The target was the phage head closure protein from Bacillus: MIYEEFPHVITFQRWEEVPDGGGGYVEKFTDYLTTEAFVGGITSREYYQAQQLQNPVDCNVYFPYRNDIEKTMRIIYENKVLTLKSDPIDQGGMHEIMNLKCQVTGVLKGNG

The starting minibinder was: SEEKELLERAFRFFFPGASEENYRSIREQDDPESLRFEAKIYYRGLKRRFPNDNSPEKKEILRELKELIQ

The predicted pose of the binder on its target:
């Protein structure tokens, strides 16, 4: 039996000021970290229904233990934007897996 | 659900001092994929962290987690 622990790939983005090339700056989300993960709770039907009604779809994201992820970040997963509902939880205090409660709040079109 | 009750029982047995946030997270999880993934994580983590615990309850919890993973 083969167990697939983290079959998905996610990218955390952080809100920051970035020089605009003209002596000023812009604020935007920039890539911070790409990692393996497990994303659960997203189905095609529920996702499209929520998009039509502008209601977020709840989902869960699990990723390898780390302590540098902040709730002000966002996640890009398969061109979906996931907003963090809270700080990550160290699952069971085991320092193995982090758990995030998220909502799908948008879809990227083009470069993210 | 039976999956949530199993995960909570496993968690309470091995981590009795865990925070209320941890228990709330288990109780609020209704997604079958996430519950199955958590069962995999608990199964592996419990075997690794408590290798010398041969109690009947540990064995029963591990058996039930393995079934849920299937």
């Amino acid at each position: 039996m083969i167990y697939e622990e983290f079959p998905h790939v996610i990218t955390f983005q952080r809100w920051e000021e970035v020089p605009d090339g003209g002596g000023g700056y812009v604020e935007k989300f920039t890539d911070y970290l790409t990692t393996e993960a497990f994303v659960g709770g997203i189905t095609s039907r529920e996702y499209y229904q929520a998009q039509q009604l502008q209601n977020p779809v709840d989902c869960n994201v699990y990723f390898p233990y780390r302590n540098d992820i902040e709730k002000t970040m966002r996640i890009i997963y398969e061109n979906k934007v996931l907003t963090l509902k809270s700080d990550p939880i160290d699952q069971g205090g085991m320092h193995e897996i982090m758990n995030l409660k998220c909502q799908v709040t948008g879809v990227l079109k083009g470069n993210g | 659900s039976e999956e949530k009750e199993l995960l909570e029982r496993a968690f309470r047995f091995f981590f009795p001092g865990a925070s209320e946030e941890n228990y709330r997270s288990i109780r609020e999880q209704d997604d079958p994929e996430s519950l199955r993934f958590e069962a995999k994580i608990y199964y592996r983590g419990l075997k690794r962290r408590f290798p010398n615990d041969n109690s009947p309850e540990k064995k029963e919890i591990l058996r039930e987690l393995k079934e849920l993973i299937q």

Every structure and every effect on binding described here was predicted by computation, not measured.

Round 1 made Glu5Ala/Asp30Asn, in the binder's first helix and a loop, where neither residue had a steady target partner. The variant scored above the starting design and became the template. The new residues also stayed out of contact, but binder Ser25 gained a hydrogen bond to target Lys101, suggesting an indirect benefit.

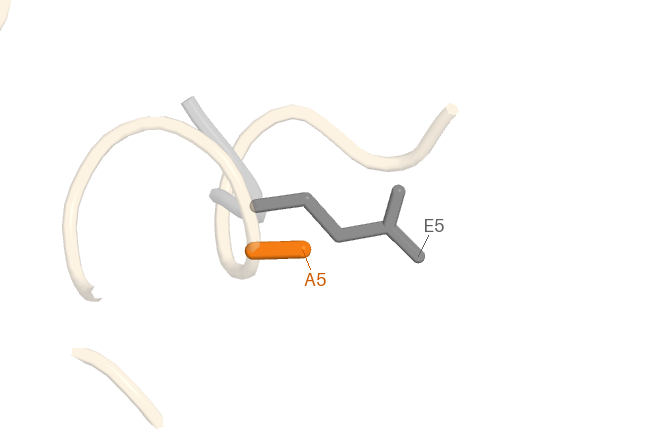
Glu5Ala, with the old side chain gray and the new orange; target residues, blue in close-ups, were too distant to draw. Dashes in these pictures mark polar contacts in a single prediction; only those that persist from model to model count as bonds in the text.

Round 2 tried Gly17Glu at a binder loop position with no lasting target contact. It scored below the template and was dropped. The variant could not be placed reliably on the target, so its contacts offered no explanation.

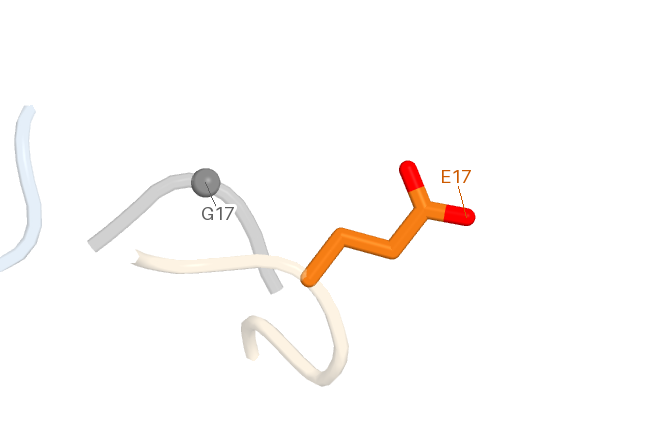
Gly17Glu laid onto the earlier pose, with no target residue near enough to draw.

Round 3 combined Glu2Arg/Phe11Val/Gly17Glu. Of these, only Phe11, in the first helix, had rested against the target, at Gly92. The combination was superior by the score and became the template. Val11 lost that contact, Arg2 made none, and Glu17 grazed target Gly92 and Gly93. Binder Ala18 now packed against target Gly92, while binder Ser25 and Tyr42 gained hydrogen bonds to target Asn99 and the Gly92 backbone, respectively. The binder may have resettled against this glycine-rich loop, but no single substitution could be credited.

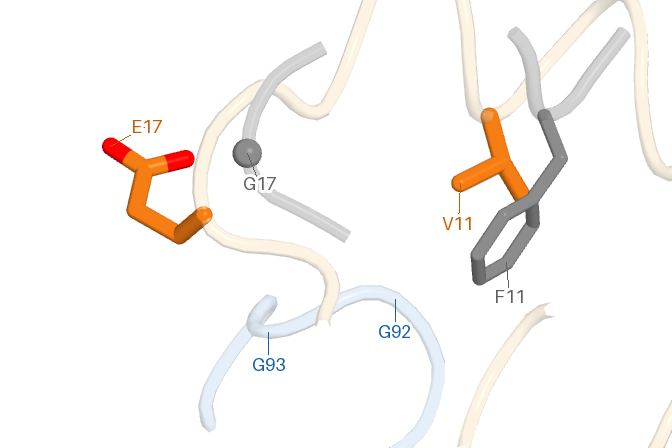
Gly17Glu and Phe11Val beside target Gly92 and Gly93.

Round 4 introduced Ala18Leu/Ser25Val/Tyr42Thr. Ala18 had touched target Gly92, Ser25 had bonded to target Asn99, and Tyr42, in the third helix, had lain against target Gln91, Gly92 and Met94. The variant scored far below the template. No dependable pose emerged; losing the serine hydroxyl and the tyrosine's reach were both plausible causes.

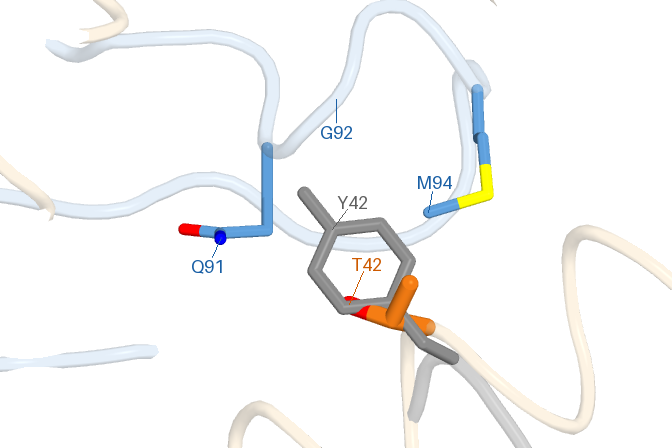
Tyr42Thr with target Gln91, Gly92 and Met94.

In round 5, Ala18Ile/Ile41Ser replaced a loop residue lying on target Gly92 and a third-helix residue lying on target Ile97. The pair was predicted to destabilize the complex. Ile18 kept its contact, whereas Ser41 only brushed target Gln91, Met94 and Ile97, which pointed to lost hydrophobic packing.

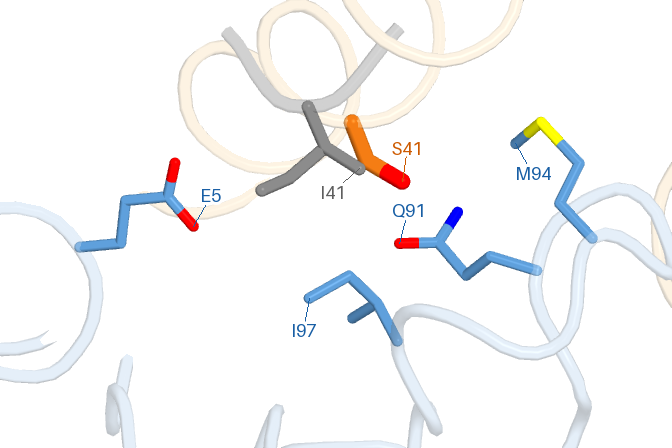
Ile41Ser with target Glu5, Gln91, Met94 and Ile97.

Round 6 made Asn22Asp in the second helix, where the asparagine had hydrogen-bonded to the backbone of target Asp90 and Gly92. By the score, it was greatly inferior. Asp22 kept only the Gly92 bond, and binder Ala18 lost its packing. An amide can donate hydrogen bonds to backbone carbonyls and a carboxylate cannot, which may have mattered in this template.

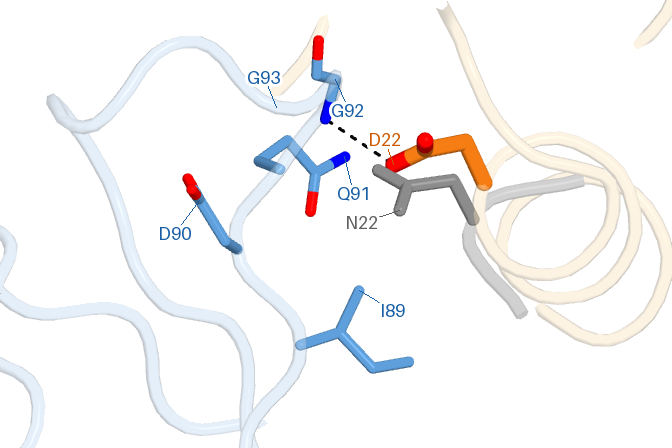
Asn22Asp beside the target loop from Ile89 to Gly93.

Round 7 tested Phe37Leu in the third helix, whose phenyl ring had sat among target Glu5, Phe6, Phe38 and Tyr62. A large destabilization was predicted. Leu37 no longer reached target Phe6, and the contacts gained by binder Ala18, Ser25 and Tyr42 in round 3 disappeared, although binder Glu28 formed a salt bridge with target Lys101. Leucine probably filled this aromatic patch less completely.

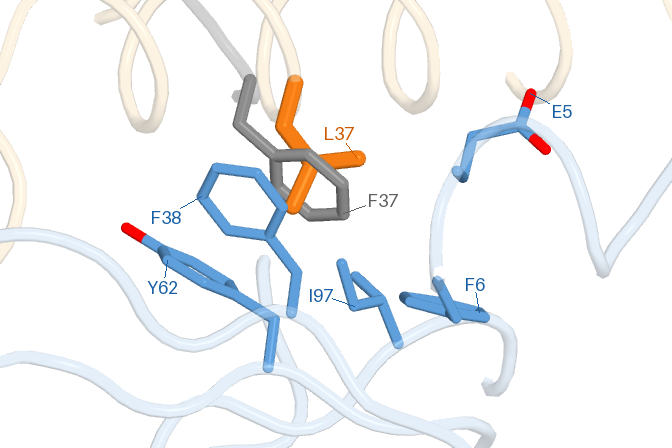
Phe37Leu among target Glu5, Phe6, Phe38, Tyr62 and Ile97.

Arg44Lys, in round 8, altered a third-helix residue salt-bridged to target Glu5. It scored below the template. Lysine preserved the bridge, but binder Ala18, Asn22 and Tyr42 each lost an interaction with target Gly92. Charge alone was apparently insufficient, and arginine's length may have helped position the binder.

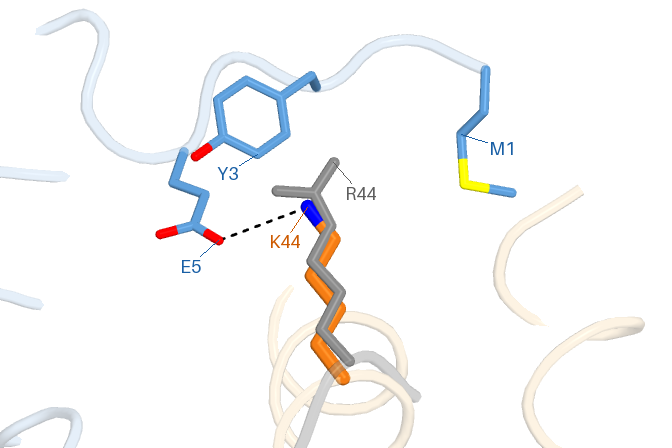
Arg44Lys with target Met1, Tyr3 and Glu5.

Round 9 made Arg49Tyr near the end of the third helix, where the arginine had leaned on target Met94. The variant scored far above the template and replaced it. Tyr49 packed against target Met94 and Glu96 and hydrogen-bonded to the latter. Binder Ile41 also reached target Gln91, although the binder's Ser25 lost target Asn99 and its Tyr42 lost target Gly92. A ring tipped with a hydroxyl likely suited the neighboring nonpolar and acidic side chains.

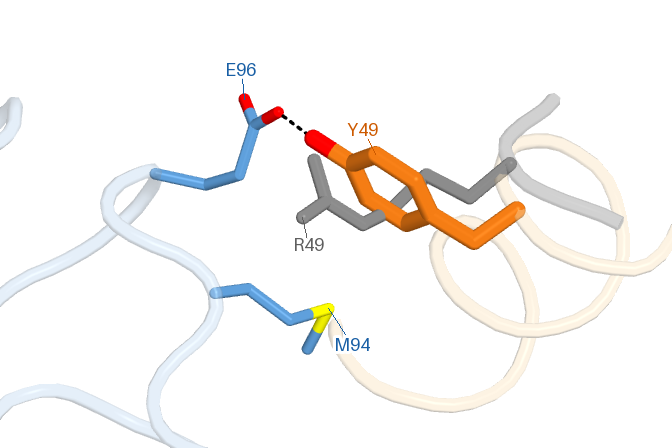
Arg49Tyr with target Met94 and Glu96.

Round 10 applied Asp31Ser/Ser34Thr/Glu38Gln to the third helix and the loop before it. The original residues had hydrogen-bonded to the target's Gly41 backbone, Asn60 and Tyr62, respectively. The result was far inferior by the score, with no trustworthy placement. This polar network may have depended on exact size and charge, though the three effects were inseparable.

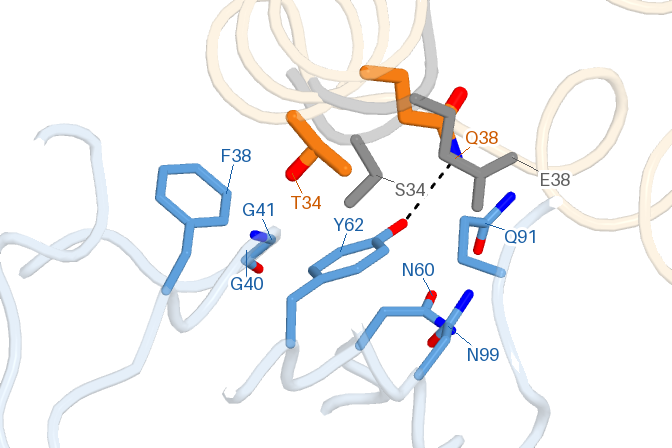
Ser34Thr and Glu38Gln with target residues including Gly41, Asn60 and Tyr62.

In round 11, Glu33Ser/Ser34Glu changed two residues facing the target's strands, the first against Phe38 and the second against Asn60 and Tyr62. The pair was predicted to destabilize the complex severely. The pose was uncertain, but glutamate at position 34 might have crowded a space suited to serine.

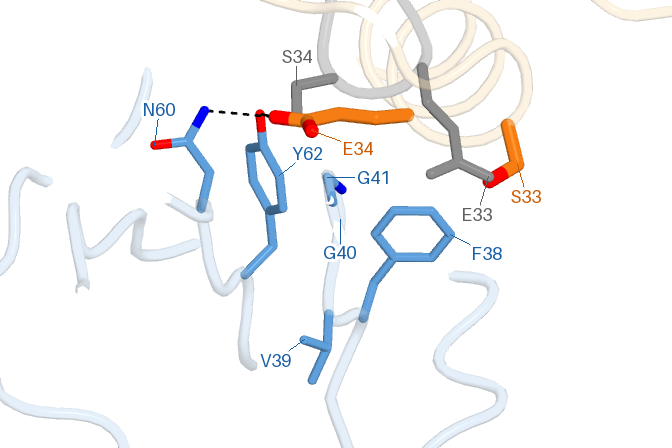
Ser34Glu and Glu33Ser with target residues including Phe38, Asn60 and Tyr62.

Round 12 brought Phe15Tyr/Gln29Asp/Gly45Val. In the binder's loops, Phe15 had covered target Gly92 and Met94 and Gln29 had bonded to target Asn60; helical Gly45 had skimmed target Met94. The variant scored far below the template. Tyr15 traded target Met94 for Gly93, while Asp29 and Val45 kept their partners. Despite gains elsewhere, binder Ala18 and Asn22 lost their hold on the target loop, suggesting a disturbed fit there.

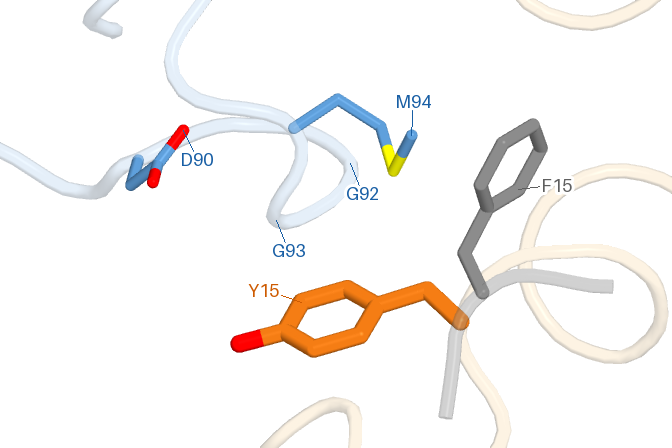
Phe15Tyr with target Asp90, Gly92, Gly93 and Met94.

Round 13 made Lys40Asn/Tyr42Phe in the third helix. Lys40 had lightly touched target Glu5, and Tyr42 had bonded to target Gln91 while resting on Met94. The pair was markedly inferior by the score. Asn40 made no steady contact, and Phe42 kept only the packing. Binder Ser25 lost target Lys101 while regaining Asn99, and binder Ile41 lost target Tyr62 and Gln91. Either the missing hydroxyl or the missing charge could have been responsible.

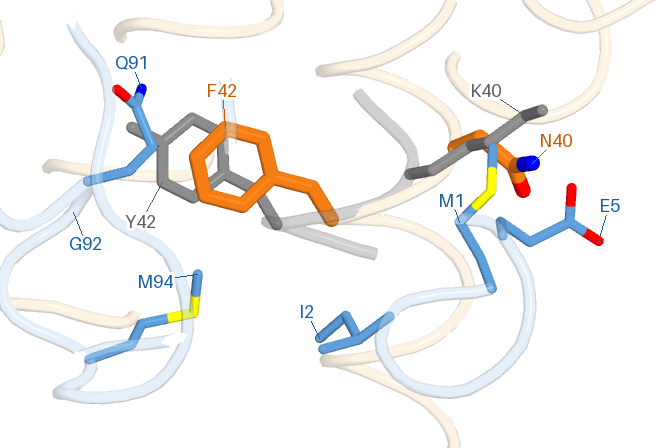
Tyr42Phe and Lys40Asn with target residues including Glu5, Gln91 and Met94.

Asn22Ser, in round 14, shortened a residue that had packed against target Ile89 and bonded to the Gly92 backbone. It was predicted to destabilize the complex strongly. Ser22 made only glancing contacts with that loop, and binder Ser34 parted from target Asn60, although binder Ser25 and Tyr42 regained contacts. Serine was perhaps too short to anchor the second helix.

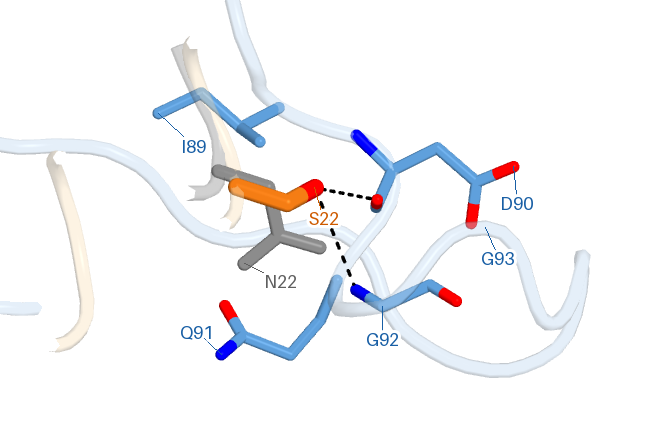
Asn22Ser beside target residues Ile89 to Gly93.

Round 15 tried Val11Ile/Phe13Lys/Asn22Asp, changing the same asparagine and two first-helix residues without steady target contacts. The variant scored about level with the template, which was retained. Ile11 and Lys13 stayed clear of the target, while Asp22 kept the backbone bond and packed against target Gln91. Binder Ser25, Glu38 and Tyr42 gained hydrogen bonds, possibly in compensation. The penalty of round 6 thus seemed to depend on the surrounding sequence.

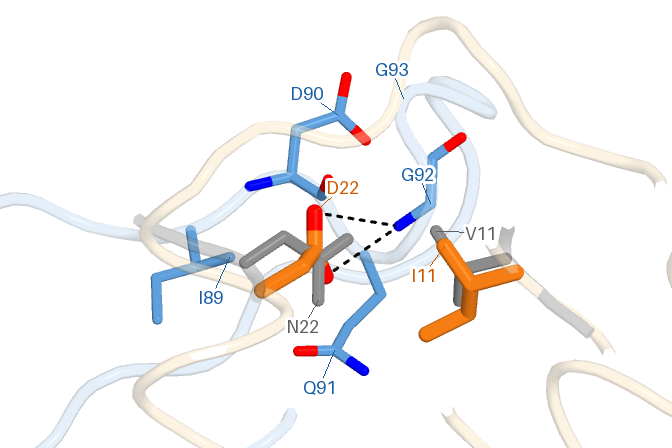
Asn22Asp and Val11Ile with target residues Ile89 to Gly93.

In round 16, Lys40Ile/Gly45Lys replaced residues in faint contact with target Glu5 and Met94, respectively. It scored far below the template. Ile40 had no steady partner, while binder Lys45 and Glu33 bonded to the target backbone at Gln91 and Gly41. As in round 13, binder Ser25 lost target Lys101, and binder Ile41 lost target Tyr62 and Gln91. Removing Lys40 or adding bulk at position 45 may have shifted the helix.

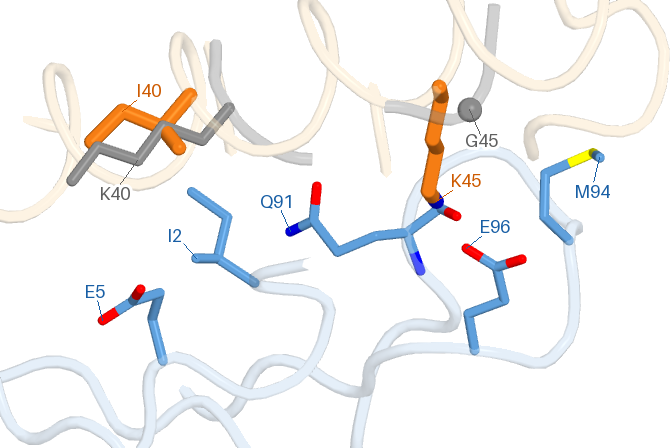
Gly45Lys and Lys40Ile with target Ile2, Glu5, Gln91, Met94 and Glu96.

The best design was the round 9 template, which carried Glu2Arg/Glu5Ala/Phe11Val/Gly17Glu/Asp30Asn/Arg49Tyr, scored far above the start and had a confidently modelled interface: SREKALLERAVRFFFPEASEENYRSIREQNDPESLRFEAKIYYRGLKRYFPNDNSPEKKEILRELKELIQ

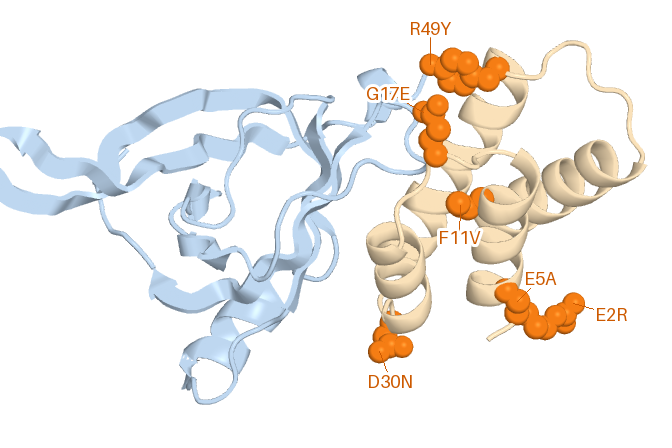
The final complex, with the target pale blue, the binder pale orange and the changed side chains as orange spheres.

For this target, the predictions favored a binder whose third helix offered aromatic Phe37 to target Phe6, Phe38 and Tyr62, hydrophobic Ile41 to target Ile97, and Tyr49 to target Met94 and Glu96. They preferred arginine to lysine at binder position 44, near the target's amino terminus. Binder Asn22 suited the target loop around Gly92, where serine fared poorly and aspartate was tolerated in only one of two settings. Less firmly, because the evidence came from combined substitutions, they favored keeping the binder's Phe15 and Glu33 for packing and its Ser25, Asp31, Ser34, Glu38 and Tyr42 for hydrogen bonds, and they weighed against removing its Lys40 or enlarging its Ser34 or Gly45.